Side-chain recognition between a minibinder and a sigma factor domain protein

The starting design was a helical minibinder of 81 residues that had no reliably predicted position on its target, an RNA polymerase sigma factor 70 region 4 type 2 domain-containing protein from Pseudonocardiaceae. All structures and binding effects described here were computed, not measured.

Target sequence: MSTSPRVWTDFDEFFRTEFLCVVGFVVKAGVGRDEARDAAQEAMADAFRLWSGLTNPSAWVRRAAYGHAMRHYSRDQEGYRRALAGGWAAPQTVTDPWAAIHEGPAVAVLLAKLPVRQRMVMAWHLDGFDVAEIAEQLHIRPATVRSTLRHARTRLQKLLDNPAQQLEGGENGGR

Starting design: MSEKEKEELDRELDKKFVIILMLKGELEENKDKISEEDYKEIKEAFDKAQDLLENEDPKAFELLKESQKRFEEILEEIRSK

Predicted complex (target, then binder):
Amino acid sequence: MSTSPRVWTDFDEFFRTEFLCVVGFVVKAGVGRDEARDAAQEAMADAFRLWSGLTNPSAWVRRAAYGHAMRHYSRDQEGYRRALAGGWAAPQTVTDPWAAIHEGPAVAVLLAKLPVRQRMVMAWHLDGFDVAEIAEQLHIRPATVRSTLRHARTRLQKLLDNPAQQLEGGENGGR
Amino acid sequence: MSEKEKEELDRELDKKFVIILMLKGELEENKDKISEEDYKEIKEAFDKAQDLLENEDPKAFELLKESQKRFEEILEEIRSK
């Protein structure tokens, strides 16, 4: 459970503590495990070079890792849809659902069924970021974060009640 | 309870809710491999934990932990056969 912001004084400690969490974040955002690991490594290399200027490295590296992943692995809807369909994607292959849930792979299959804004807000939320921090990272209002979490909960509940239903963008265009 | 404490509770409740959804999905995937008695036992426990979470009741946390352990035991028995 996240309790308070962590102040990091040493990049090596930051890396050892946060690397797998960042991989898990990128996986929860809809990226395959190997691709997410590569993107997290790139983001950590960036963070190392910029270390003295980073005031919130935990949030920064997650944004950077997601950015790297999007540039390299899912540049269009077709690549993203293949990742979700499981022909090429890691999300369907969560092999240890009892592993640490906060590392991302165990919940990624469920989050992949959410519209992108709901998935992103939930990914940040589950990693311990509060509403104000998420709002800042996604450039949306705190009230929008709260309503998006509420909509994400509702959609996940509907998926559980009707597992044959797969939500697509055509049902509800709102975010 | 302060606003910050409520936000932290909401986050923990949401984490557990996502976990319950994942576990219920896995239970349904294995329904044909699990006895009807075990399936009902686990499903009822997960449903109860979900109800507690929907009422923002932290008692859901212990129930979920116990239910996960029991489900894991059942799955291990299946894998060892």

Each trial made substitutions in the binder and was compared with the parent sequence, the best design up to that point.

In trial 1, E12D+M22Y left predicted binding about where it was. Shortening an acid and replacing methionine with an aromatic ring, both in helix 1, still gave no dependable placement. The starting design remained the parent.

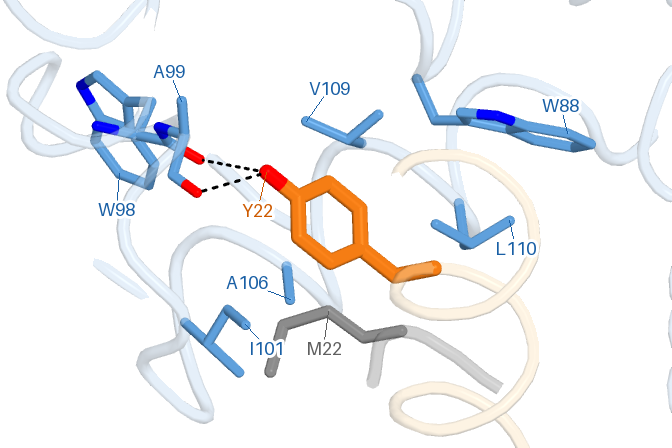
M22Y is shown near target A106, V109 and L110, with the old side chain gray, the new one orange and target residues blue. These views use one predicted model apiece and draw its polar contacts as dashes; the discussion ignores those that don't recur across predictions.

In trial 2, I19K+M22I was a predicted improvement and became the parent sequence. The previously unplaced binder now settled on the target, with I22 against target A106 and V107 and K19 grazing target E103. A compact hydrocarbon plausibly suited that nonpolar patch, and a lysine the neighboring acid, but their contributions were not separated.

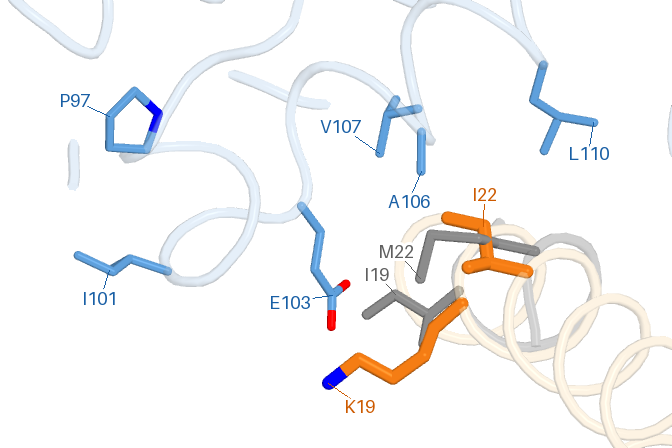
M22I and I19K are shown with target E103, A106, V107 and L110.

In trial 3, the K15L+K24L variant was judged detrimental to predicted binding and was dropped. In helix 1, K15 had rested against target L126 and K24 against target L160, and the leucines kept both contacts. A lysine's hydrocarbon stem can itself cover a nonpolar neighbor, but the contacts did not explain the loss.

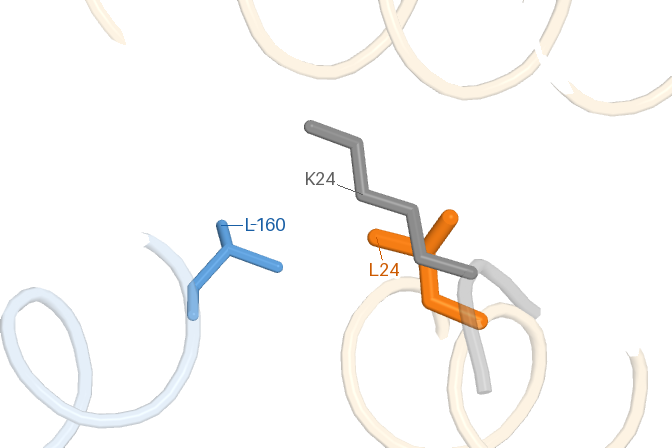
K24L is shown beside target L160.

In trial 4, K15L+E54L barely altered predicted binding and was not retained. L15 again met target L126. In helix 2, E54 had hydrogen-bonded to target Q157 while lying near the like-charged target D161; L54 simply leaned on Q157. The binder shifted, parting its V18 from target L110 and its K24 from target L160. Relief of repulsion may have offset these losses.

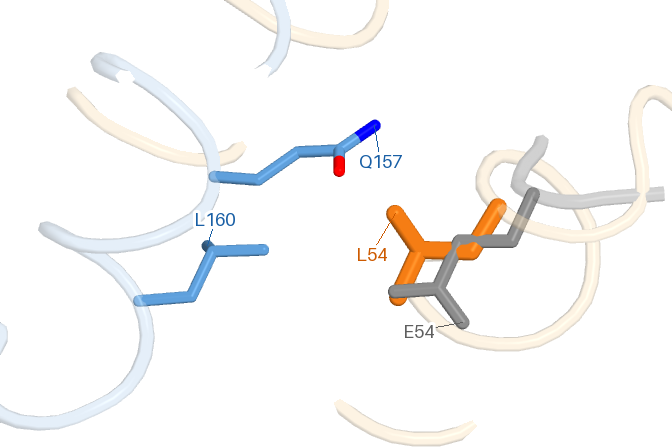
E54L is shown with target Q157 and L160.

In trial 5, D14M+E54I was a step backward in predicted binding, and the binder could no longer be placed reliably. D14, in helix 1, had hydrogen-bonded to target H125 and formed a salt bridge with target R153, roles methionine could not fill. E54's hydrogen bond also went, but since leucine had been tolerated there, D14 seemed the likelier source of the loss.

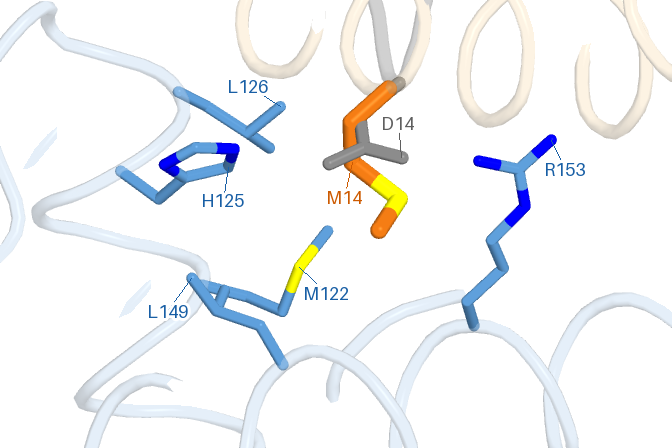
D14M is shown with target H125, L126 and R153.

In trial 6, D10P+F17R proved strongly detrimental in the prediction, leaving no settled binding mode. D10 had only brushed target H125 and R153, whereas F17 had lain against target Q157 and L160. Proline could have distorted helix 1, and arginine brought a charge to a largely nonpolar contact; either might have been responsible.

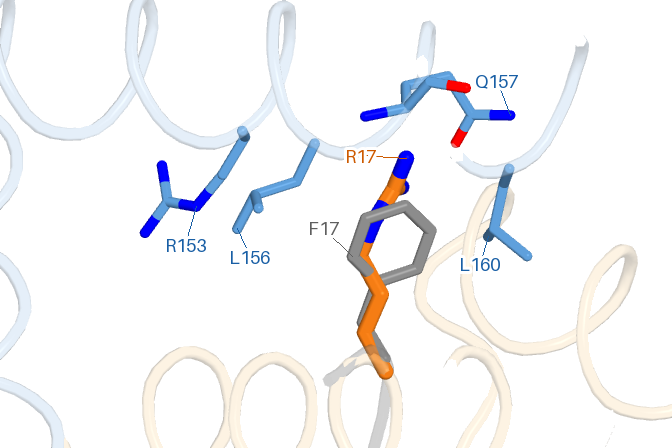
F17R, overlaid on the parent's pose, is shown with target R153, L156, Q157 and L160.

In trial 7, R11E+I22L shifted predicted binding sharply for the worse, and the arrangement became uncertain. R11, in helix 1, had hydrogen-bonded to the backbone of target H125, G128 and F129. Glutamate cannot donate such bonds and would have brought negative charge near target D130. Leucine also reshaped the contact with target A106 and V107, though its effect was not isolated.

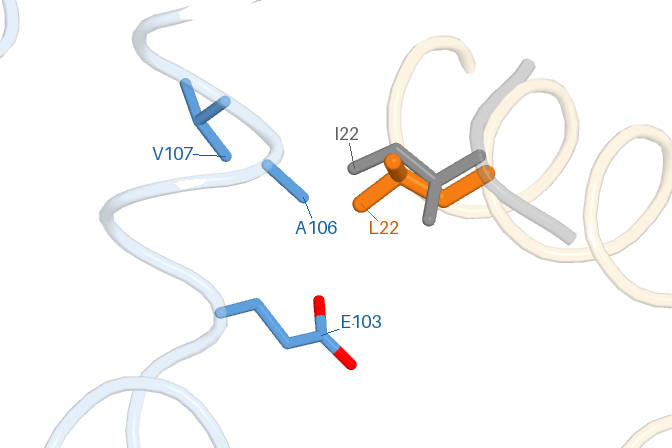
I22L, overlaid on the parent's pose, is shown with target E103, A106 and V107.

In trial 8, L53D+Q68E was a large step backward in predicted binding, with no trustworthy placement. Neither L53 in helix 2 nor Q68 in helix 3 had touched the target consistently, so the contacts offered no explanation. Replacing a leucine with a charged residue may have unsettled the binder's own fold.

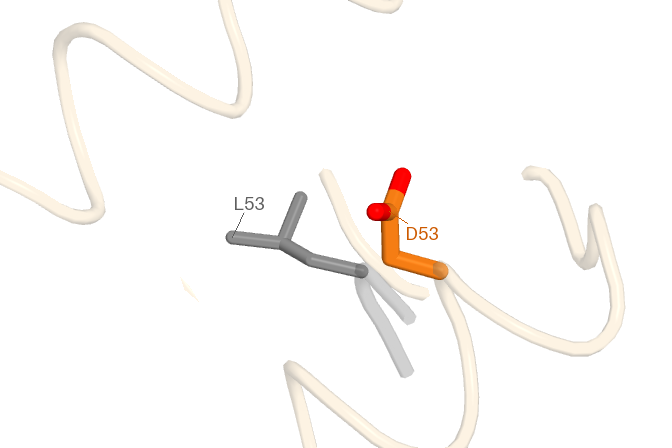
L53D is overlaid on the parent's pose, with no target residue close enough to draw.

In trial 9, the K16S+L63I variant was predicted to be essentially inconsequential, and the parent sequence stood. These positions, in helices 1 and 3, made no lasting contact with the target before or after, which fitted the outcome.

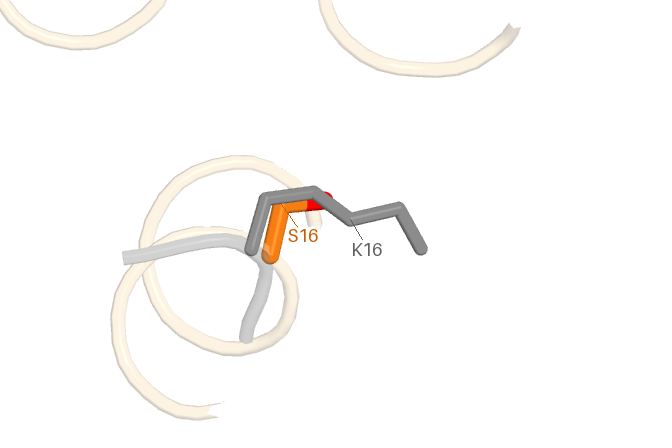
K16S is shown with no target residue close enough to draw.

In trial 10, R11H+V18F moved predicted binding far in the unfavorable direction, and the binder lost its defined position. Histidine was probably too short to reproduce R11's backbone hydrogen bonds. V18, in helix 1, had nestled against target V107 and L110, where a rigid ring may also have fitted poorly.

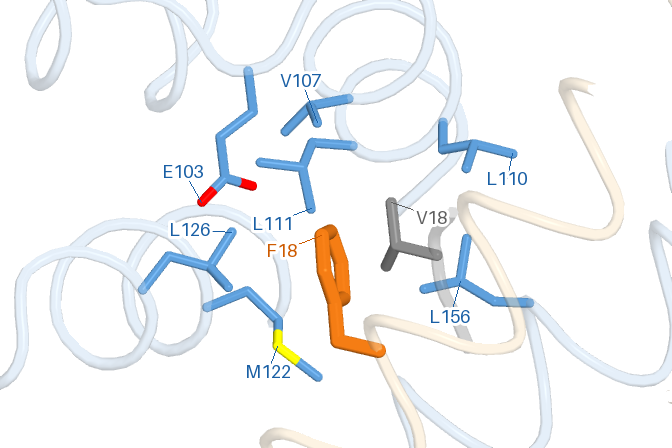
V18F is shown among target V107, L110, L126 and L156.

In trial 11, E7Q+P58L improved predicted binding and became the parent sequence. E7, in helix 1, had sat near the like-charged target D130. Neutral Q7 lay against target D130 and V131 and hydrogen-bonded to the V131 backbone, while binder R11 gained a salt bridge to D130. Removing repulsion offered a natural explanation, although P58L, which had no steady target contact, might have helped by steadying helix 3.

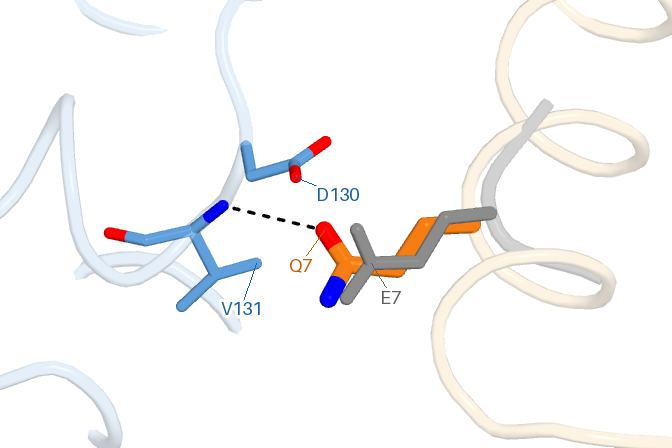
E7Q is shown with target D130 and V131.

In trial 12, the Q7P+E29L variant was predicted to be highly detrimental and could not be positioned reliably. Proline lacked the side-chain amide with which Q7 had engaged target V131, and may have bent helix 1. E29, further along that helix, had made no regular target contact, so suspicion fell mainly on Q7P.

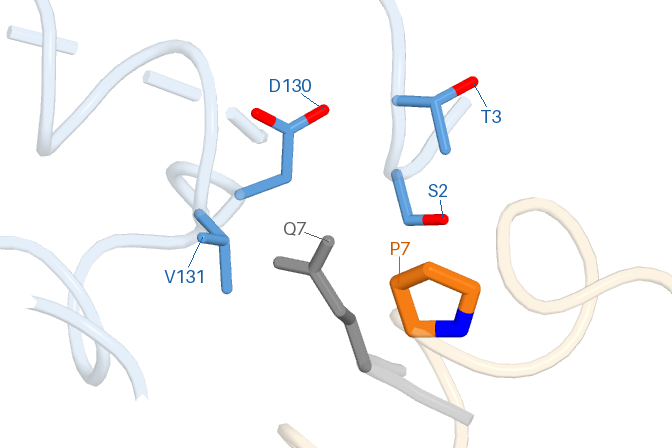
Q7P is shown with target T3, D130 and V131.

In trial 13, R11I+D14Y greatly weakened predicted binding and left the placement unresolved. R11 had bonded to the backbone of target H125 and F129 and paired with target D130, while D14 had engaged target H125 and R153. Two uncharged replacements removed both salt bridges, probably dismantling this polar anchor.

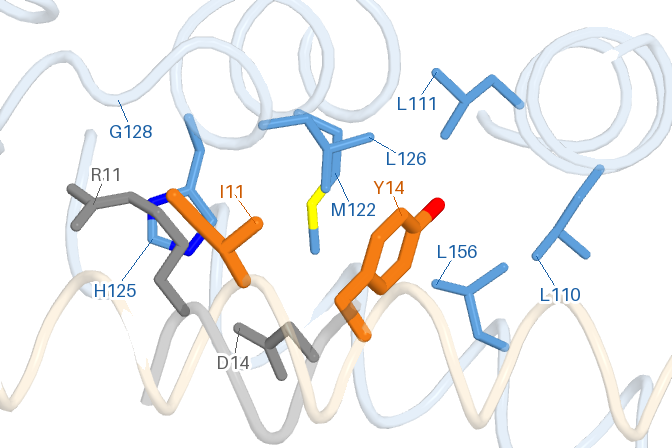
D14Y and R11I are shown with target H125, L126 and G128.

In trial 14, V18L+E54N was a large predicted improvement and became the parent sequence. V18 had touched only target V107 in the parent, whereas L18 reached target L110, L126 and L156. Leucine's extra carbon seemed to fill this hydrophobic hollow without the rigid bulk of phenylalanine. N54, like E54 in the parent, merely skimmed target Q157, but it removed a negative charge and may have shared in the gain.

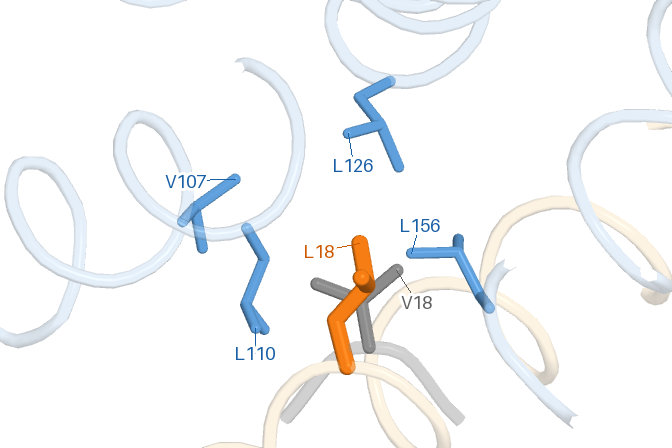
V18L is shown among target V107, L110, L126 and L156.

In trial 15, D10W+E26Q was predicted to be detrimental and was set aside. D10 had lightly touched target H125 and R153; the much larger tryptophan only grazed H125, and binder K15 lost its contact with target L126. Position 26 in helix 1 stayed clear of the interface. Losing an acid near R153 may have mattered.

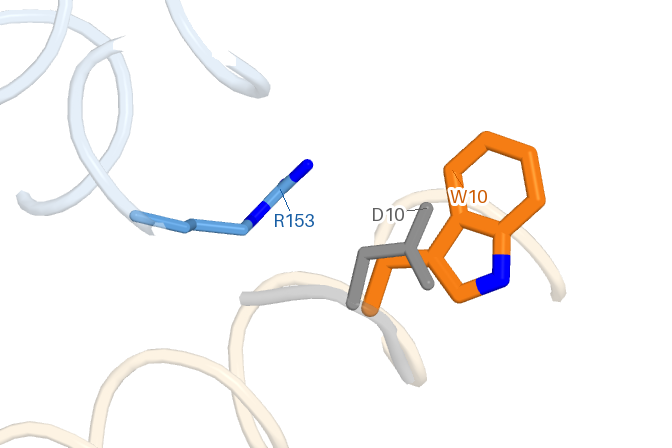
D10W is shown beside target R153.

In trial 16, D10W+F46W shifted predicted binding very unfavorably and was discarded. W10 now lay against target R153, and W46 in helix 2 reached target L160, where F46 had made no steady contact. The binder moved, however, suggesting that the bulky rings gained their contacts at the expense of the existing fit.

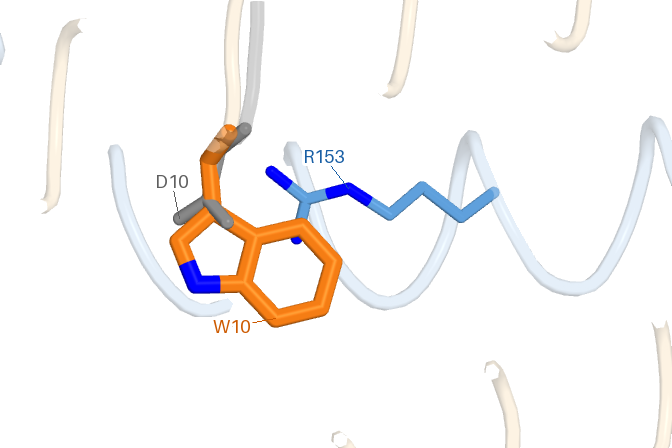
D10W is shown next to target R153.

The best design came from trial 14 and carried E7Q+V18L+I19K+M22I+E54N+P58L. It was predicted to bind far better than the starting design, through a confidently modelled interface.

Final design: MSEKEKQELDRELDKKFLKILILKGELEENKDKISEEDYKEIKEAFDKAQDLLNNEDLKAFELLKESQKRFEEILEEIRSK

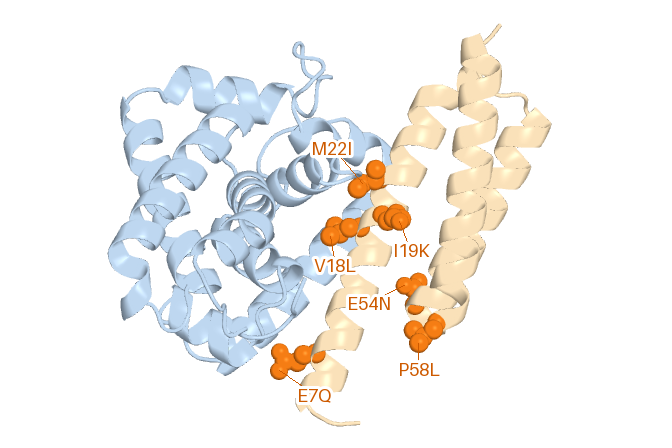
The final complex is shown with the target pale blue, the binder pale orange and side chains that differ from the start as orange spheres.

The predictions favored a binder whose first helix presented a hydrophobic face flanked by polar anchors. Binder F17, L18, L21 and I22 covered target A106, V107, L110, L126, L156 and L160, with medium-sized aliphatic side chains preferred at 18 and 22. At one end, neutral Q7 bonded to the backbone of target V131, R11 donated hydrogen bonds to the backbone of target H125, G128 and F129, and acidic D14 engaged target H125 and R153. Along the edges, binder K19 formed a salt bridge with target E103, K15 rested on target L126, K24 and Q50 met target L160, and Q68 hydrogen-bonded to target H102.

The predictions disfavored variants that replaced R11 or D14, put proline in helix 1, placed an acid near target D130, introduced charge at 17 or 53, or added large rings at 10, 18 or 46. Because substitutions were always made in pairs, these preferences remained inferences, best supported where several trials agreed.